Designing a nanobody against cytochrome b-c1 complex subunit 7

The target is cytochrome b-c1 complex subunit 7 from Stramenopiles: MIGALAKLYQRQVGKSLRQLGLRYDDALVEVAEVNKAVSWLGKEEKVARQRRLVRASDLSFKRAYLPEDIQAIQEPMNFYLDDKVEEVRKLGDERNKLTKW

The starting nanobody, numbered sequentially along its chain: QVQLAESGGGLVQAGGSLRLSCAASGRGFILLIMGWFRQAPGKERDFVAGIMIPGGITYYADSVKGRFTITRDNYKNTLYLQMDSLKPEDTAVYYCKGLVINYYTGDLYDVWGQGTLVTVSS

Predicted structure:
Amino acid sequence: MIGALAKLYQRQVGKSLRQLGLRYDDALVEVAEVNKAVSWLGKEEKVARQRRLVRASDLSFKRAYLPEDIQAIQEPMNFYLDDKVEEVRKLGDERNKLTKW
Amino acid sequence: QVQLAESGGGLVQAGGSLRLSCAASGRGFILLIMGWFRQAPGKERDFVAGIMIPGGITYYADSVKGRFTITRDNYKNTLYLQMDSLKPEDTAVYYCKGLVINYYTGDLYDVWGQGTLVTVSS
Repeated sequence: MIGALAKLYQRQVGKSLRQLGLRYDDALVEVAEVNKAVSWLGKEEKVARQRRLVRASDLSFKRAYLPEDIQAIQEPMNFYLDDKVEEVRKLGDERNKLTKW
Repeated sequence: QVQLAESGGGLVQAGGSLRLSCAASGRGFILLIMGWFRQAPGKERDFVAGIMIPGGITYYADSVKGRFTITRDNYKNTLYLQMDSLKPEDTAVYYCKGLVINYYTGDLYDVWGQGTLVTVSS
């Protein structure tokens, strides 16, 4: 039941993300853990992320959406930061347990 | 849902500075863009500055480039507009705008604040 609700919410949010060509992980709140995880992306992934953000901002400024056929091929729920954010949290937790000052 | 609250407006002499703040509050939304618009008496509401919250890409109207600086605090969901070298033509009600996705419905929509008055005297 909880998984079904989460999938429903993701499906609904995905409609708007497709309109702007964004992936879900593009819109995560950029706190320290997320910024660190983004820094771990490969060069091509960082460039692609930046291009999606620029495109989405341009579309939003123009009050426009991507063409329908382009929207249909978007995969906004193909997450790319979740594992890295969790790894950042684990490394931070281990450091806190080991270091004292 | 989402509420925007502006502050920092007031009266200032030409050449002076002001800093506007816009705090976004509420729950169940994804914040994509925030920006500032202004409306002088008898005129249409004009774009001033905006920021794409993910990635921090900024945009400025030509009339304010080099004088105004938009910034954000992601931990507080707060947008700032530093206004330097103010001119009498900058006199207006300044509105904060946010572009958000409702996390539960997926709706993409604009949210506006109530505005804050900036008066620049010559």

Every structure and binding outcome here is a prediction from a modeled interface, and none is measured.

1. How does a candidate with Leu32Val, Ile33Thr, Ile51Met and Tyr59Ser compare with the starting nanobody? It is predicted to bind better and becomes the reference, on which further substitutions are made. Binder Thr33 settles against target Phe61, which Met51 only grazes, while binder Met52 gains target Ala56 and binder Leu99 gains target Ser60. In exchange, Val32 loosens its hold on target Leu22, and Ser59 gives up a hydrogen bond to target Ser57. Smaller side chains may let the nanobody seat better, though no single substitution can take the credit.

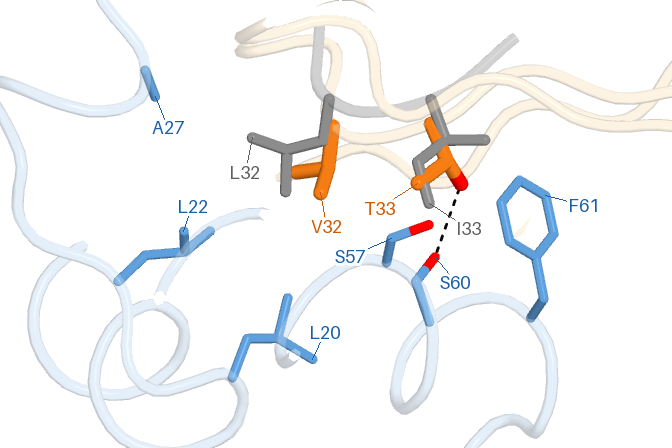
Leu32Val and Ile33Thr, with old side chains in gray, new ones in orange, and target residues including Leu22, Ser60 and Phe61 in blue. These views use one predicted model apiece and draw its polar contacts as dashes; the discussion ignores those that don't recur across predictions.

2. Is Gly55Thr with Leu99Val harmful or helpful? Very harmful, the prediction says, so neither is kept. In the reference, the binder's Gly55 backbone hydrogen-bonds to target Glu30, and Leu99 rests on target Ser60. The candidate cannot be placed reliably, but a branched threonine might strain a turn that suits glycine.

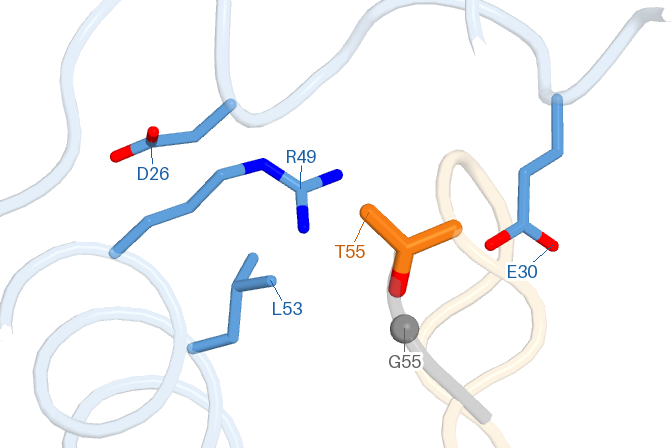
Gly55Thr beside target Asp26, Glu30, Arg49 and Leu53.

3. If we make Pro54Arg, Ile101Tyr, Tyr104Met and Gly106Val, do we lose affinity? Yes, predicted affinity falls sharply, and the reference stays. Binder Pro54 had met target Asp26 and Ala27, while the other three positions lined target Tyr9, Val13 and Ser16. Added bulk may crowd these patches, though no dependable structure emerges to check.

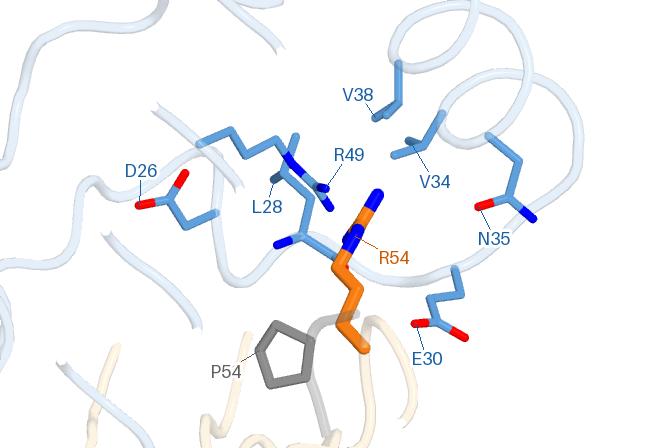
Pro54Arg near target Asp26, Glu30 and Arg49.

4. Where does a candidate with Ile57Leu, Ile101Leu, Tyr103Ile and Asp110Gln stand against the reference? It is predicted to fall far short, with no clear binding orientation. Neutral glutamine cannot keep the salt bridge from binder Asp110 to target Arg63. The leucines also branch differently from the isoleucines that fit target Leu53, Val54 and Val13, so charge or shape could be responsible.

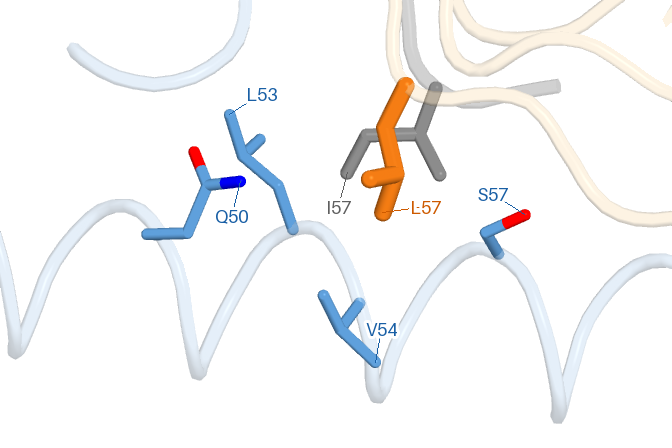
Ile57Leu with target Gln50, Leu53, Val54 and Ser57.

5. Does Met52Leu with Ile101Tyr help or hurt? It hurts predicted binding badly and leaves the placement uncertain. Binder Met52 had reached among target Leu22, Ala56 and Ser57, where a flexible chain may fit better than a forked one. Tyrosine may also be too large for the place Ile101 holds on target Val13 and Ser16.

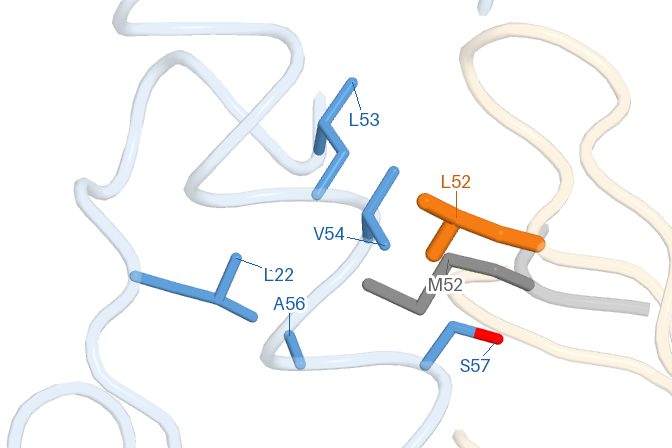
Met52Leu among target Leu22, Ala56 and Ser57.

6. Would Gly35Ser, Thr105Ser, Leu108Phe and Asp110Ser cost us affinity? Yes, a large loss is predicted. Binder Gly35 and Thr105 had little contact to lose, whereas Leu108 lay against target Leu20 and Tyr65, and Asp110 paired with target Arg63. Removing that charge is a plausible cause, but the modeled complex is too uncertain to tell.

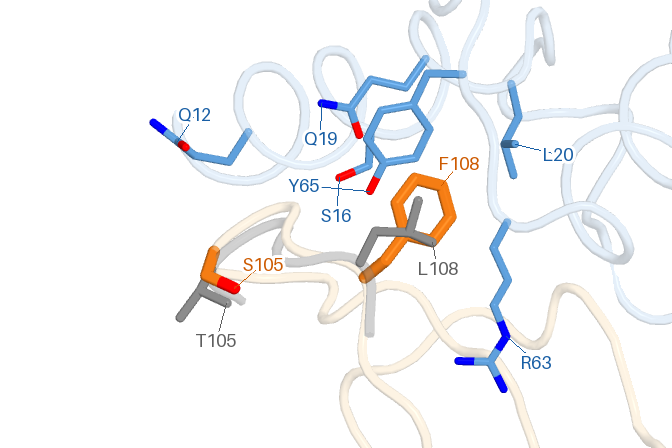
Leu108Phe and Thr105Ser near target Gln12, Leu20 and Tyr65.

7. How does Ile57Tyr with Tyr104Thr compare with the reference? It is predicted to outperform it, and both substitutions enter the new reference. Binder Tyr57 keeps target Leu53 and Val54 and extends to Gln50, while the smaller Thr104 still meets target Tyr9. Binder Met52 adds target Leu53, and binder Lys97 now hydrogen-bonds to target Ser60. A ring with a polar tip plausibly suits a greasy patch with a polar edge, although the pair's effects cannot be separated.

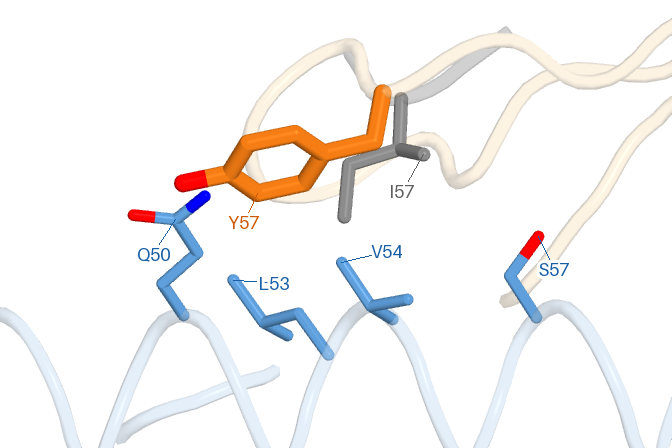
Ile57Tyr with target Gln50, Leu53, Val54 and Ser57.

8. Is Gly28Met with Gly50Asp helpful or harmful? Harmful, by prediction, so both are dropped. Binder Met28 reaches target Tyr9, but Asp50 only brushes target Phe61, and binder Thr33 loses its hold on target Ser60 and Phe61. A charge beside that aromatic ring may cost more than the new contacts repay.

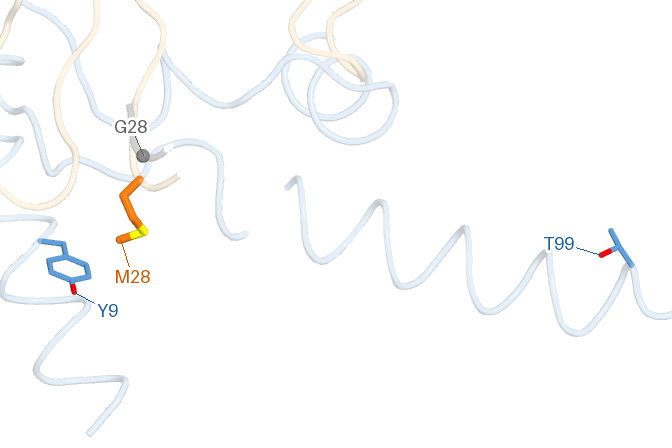
Gly28Met with target Tyr9 and Thr99.

9. If we make Gly35Ser and Ile101Val, does affinity suffer? Yes, computed affinity drops steeply. Yet binder Val101 still meets target Val13 and Ser16, and binder Ser35 and Ser59 both come to rest on target Phe61. The contacts do not explain this loss.

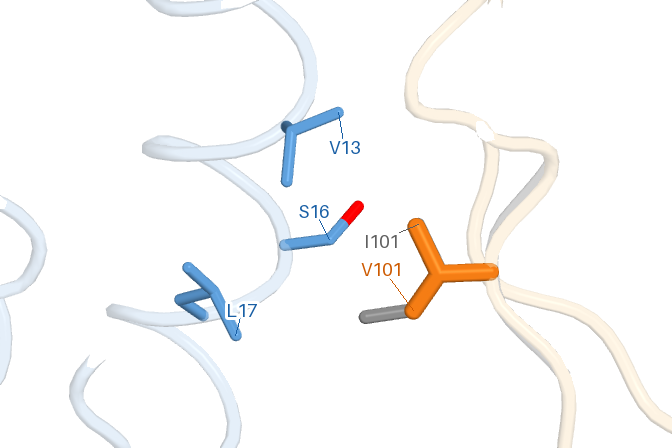
Ile101Val beside target Val13, Ser16 and Leu17.

10. How do Leu31Tyr, Gly50Ser, Ile101Phe and Asp110Tyr fare against the reference? They fall far short in predicted affinity and give no trustworthy complex. Aromatic rings replace binder Leu31 on target Trp101, binder Ile101 on target Val13 and Ser16, and the acidic partner of target Arg63. Crowding and the missing charge could both contribute.

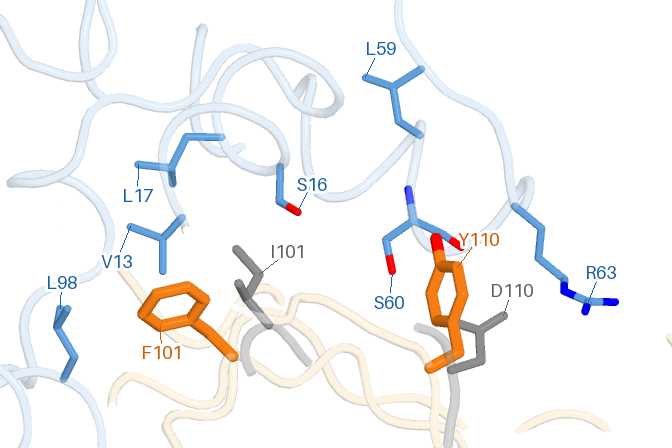
Ile101Phe and Asp110Tyr, laid onto the reference pose, near target Val13, Ser16 and Arg63.

11. Is Phe29Trp with Gly106Leu a help or a hindrance? A severe hindrance, as modeled. The backbone hydrogen bond from binder Gly106 to target Ser16 disappears, and the nanobody shifts, with Leu106 against target Val13, Tyr24 and Met77. Binder Trp29 finds no stable partner, and Met52 leaves target Leu22 and Ala56. The original arrangement may lack room for a side chain at position 106.

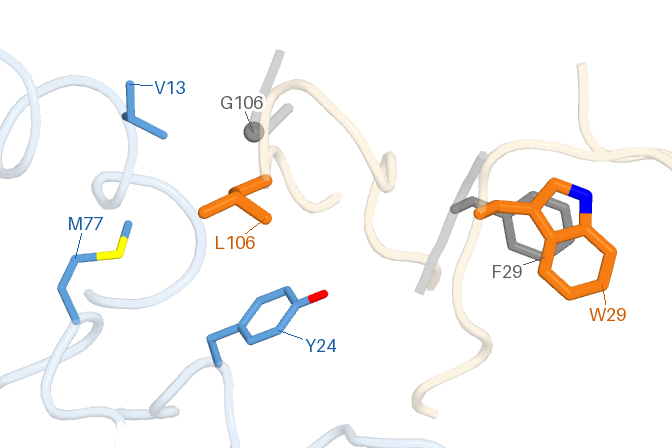
Gly106Leu and Phe29Trp, with the old binder laid onto the new pose, near target Val13, Tyr24 and Met77.

12. Do we lose affinity with Gly26Asp, Phe29Arg, Tyr103Leu and Thr104Glu? No, predicted affinity is about the same, though without a gain the reference stays. Binder Asp26 and Arg29 make no lasting contact. Position 103 trades target Tyr9, Arg95 and Leu98 for Tyr24 and Ala27. Binder Glu104 only skims target Tyr9, but binder Thr105 moves onto that ring, which may compensate.

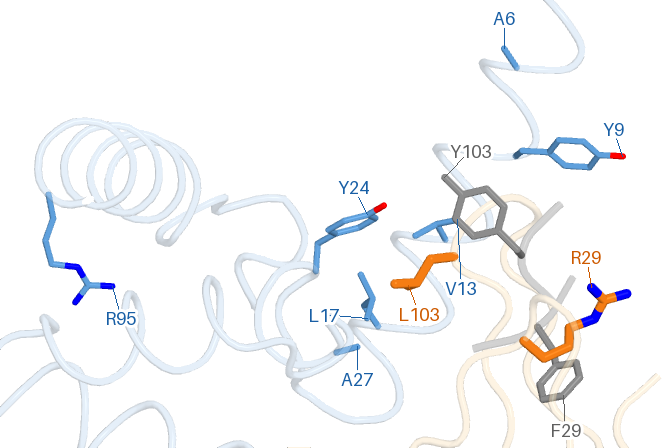
Tyr103Leu and Phe29Arg with target Tyr9, Tyr24, Ala27 and Arg95.

13. How does Pro54Leu with Leu108His measure up? It is predicted to fall well below the reference, with its position on the target unresolved. Binder Leu108 had nestled among target Ser16, Gln19, Leu20 and Tyr65, where a more polar histidine may fit poorly. Losing proline may also loosen the binder loop beside target Asp26.

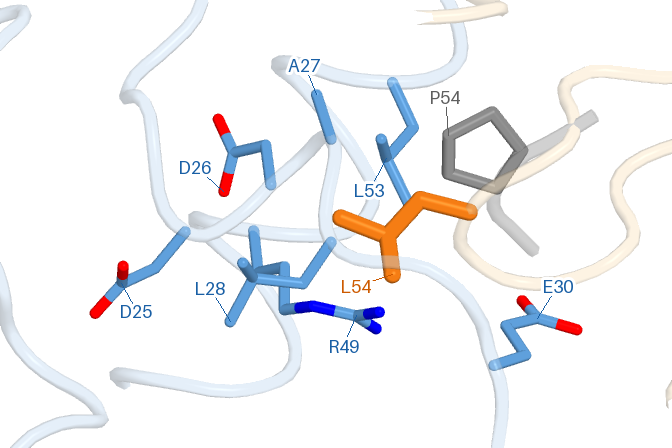
Pro54Leu near target Asp26, Ala27 and Leu53.

14. Is Leu31Ile with Thr104Asp harmful or helpful? Harmful, the prediction suggests. Binder Ile31 loses target Trp101, Asp104 keeps only a faint touch on target Tyr9, and binder Tyr103 slips off that same tyrosine. Poorer coverage of these aromatic residues is a likely reason.

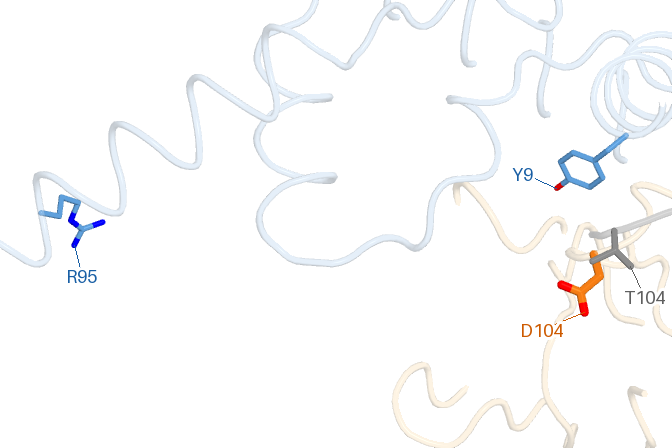
Thr104Asp with target Tyr9 and Arg95.

15. If we combine Leu31Ile, Pro54Ser, Tyr103Leu and Thr104Asp, do we lose affinity? Yes, predicted affinity falls a long way. Binder Ser54 gains a hydrogen bond to the backbone of target Asp26, but Ile31 lets go of target Trp101, and positions 103 and 104 both leave target Tyr9. The new bond apparently cannot offset the lost packing.

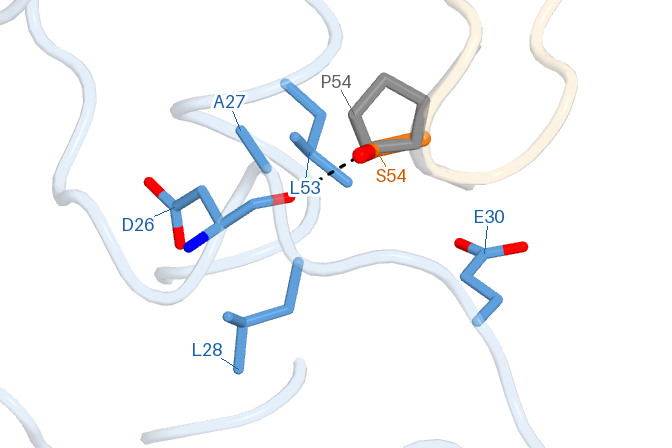
Pro54Ser beside target Asp26, Ala27 and Leu53.

16. How does a candidate with Gly28Asn, Pro54Arg, Thr104Leu and Thr105Leu compare with the reference? It trails far behind in predicted binding. Binder Gly28 and Thr105 were marginal contacts, while Pro54 met target Asp26 and Thr104 met target Tyr9. Arginine might seem suited to the acidic patch, but proline's compact rigidity may matter more. No reliable structure settles the point.

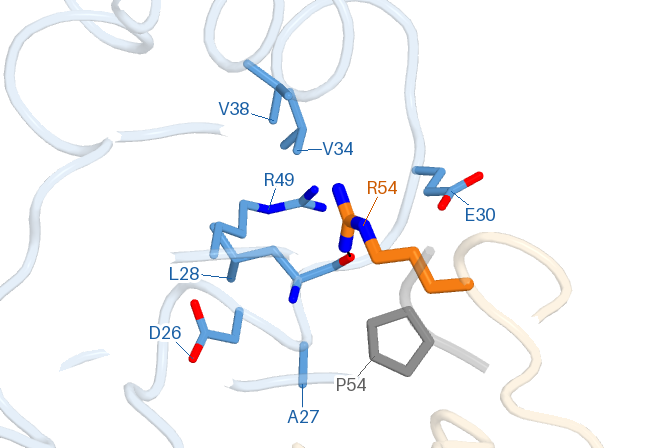
Pro54Arg near target Asp26, Glu30 and Arg49.

17. Do Gly26Leu, Gly55Leu, Gly106Asp and Leu108Met help or hurt? They are predicted to hurt greatly, and no convincing complex forms. Binder Gly26 had no steady partner, but Gly55 and Gly106 offered their backbones to target Glu30 and Ser16. Side chains may obstruct such close approaches, and methionine may alter the fit against target Leu20.

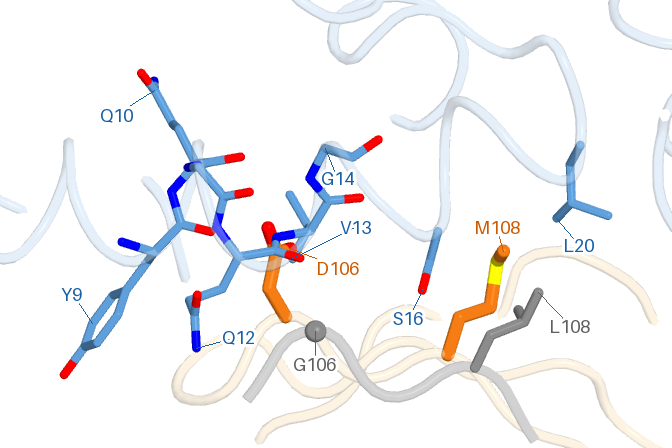
Leu108Met and Gly106Asp, laid onto the reference pose, near target Val13, Ser16 and Leu20.

18. Would Gly28Ser, Gly35Glu, Tyr57Phe and Leu108Gln weaken binding? Yes, modeled affinity drops heavily and the nanobody moves. Binder Phe57 keeps target Leu53 and Val54 but loses Gln50, while Gln108 exchanges leucine's broad packing for a hydrogen bond to target Tyr65. Binder Thr33 parts from target Ser60 and Phe61, perhaps disturbed by the nearby charge of Glu35.

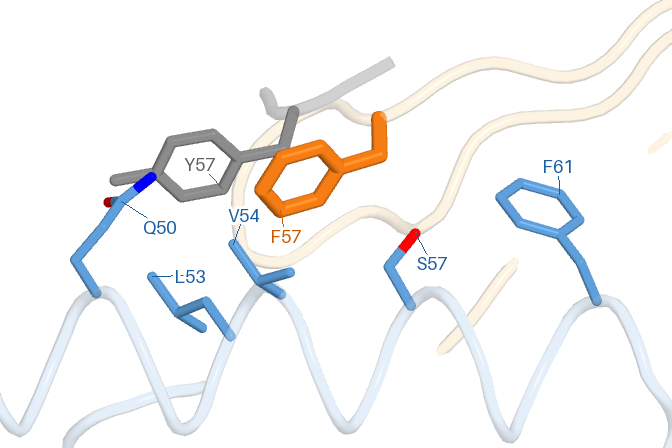
Tyr57Phe with target Gln50, Leu53, Val54 and Ser57.

19. Where does Gly26Gln with Gly106Pro stand against the reference? Far below it, by prediction. Binder position 26 stays clear of the target, while Pro106 leans on target Val13 and loses the hydrogen bond to target Ser16. Proline restricts the backbone and lacks an amide hydrogen, which may explain why the nanobody repositions and binder Pro54 leaves target Asp26.

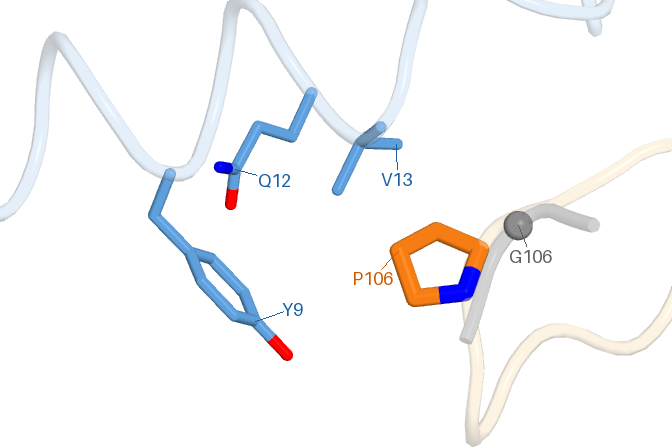
Gly106Pro beside target Tyr9, Gln12 and Val13.

The best predicted design is candidate 7, carrying Leu32Val, Ile33Thr, Ile51Met, Ile57Tyr, Tyr59Ser and Tyr104Thr: QVQLAESGGGLVQAGGSLRLSCAASGRGFILVTMGWFRQAPGKERDFVAGMMIPGGYTSYADSVKGRFTITRDNYKNTLYLQMDSLKPEDTAVYYCKGLVINYTTGDLYDVWGQGTLVTVSS

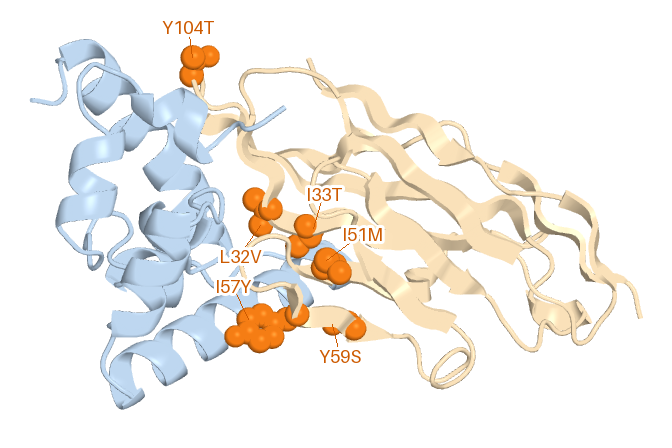
The final complex, with the target in pale blue, the binder in pale orange, and side chains that differ from the start as orange spheres.

Against the target's stretch from Gln50 to Phe61, the predictions favor a binder with a tyrosine at 57, a flexible methionine at 52 and a small, polar threonine at 33. Binder Thr33 and Lys97 hydrogen-bond to target Ser60, framework Phe37 and Phe47 meet target Phe61, and an acidic Asp110 pairs with target Arg63.

Elsewhere they favor medium aliphatic side chains: binder Ile101 on target Val13 and Ser16, binder Leu108 on target Leu20 and Tyr65, and binder Leu31 on target Trp101. Binder Tyr103 and Thr104 cover target Tyr9, with some latitude when a neighbor takes over that contact.

The predictions argue against replacing binder Pro54, Gly55 or Gly106, enlarging Gly35 or Gly50, putting a ring at 101 or a polar residue at 108, and removing the charge at 110. Because substitutions always come in groups here, each preference is an inference. Together they point to compact loops, snug nonpolar packing and preserved backbone hydrogen bonds.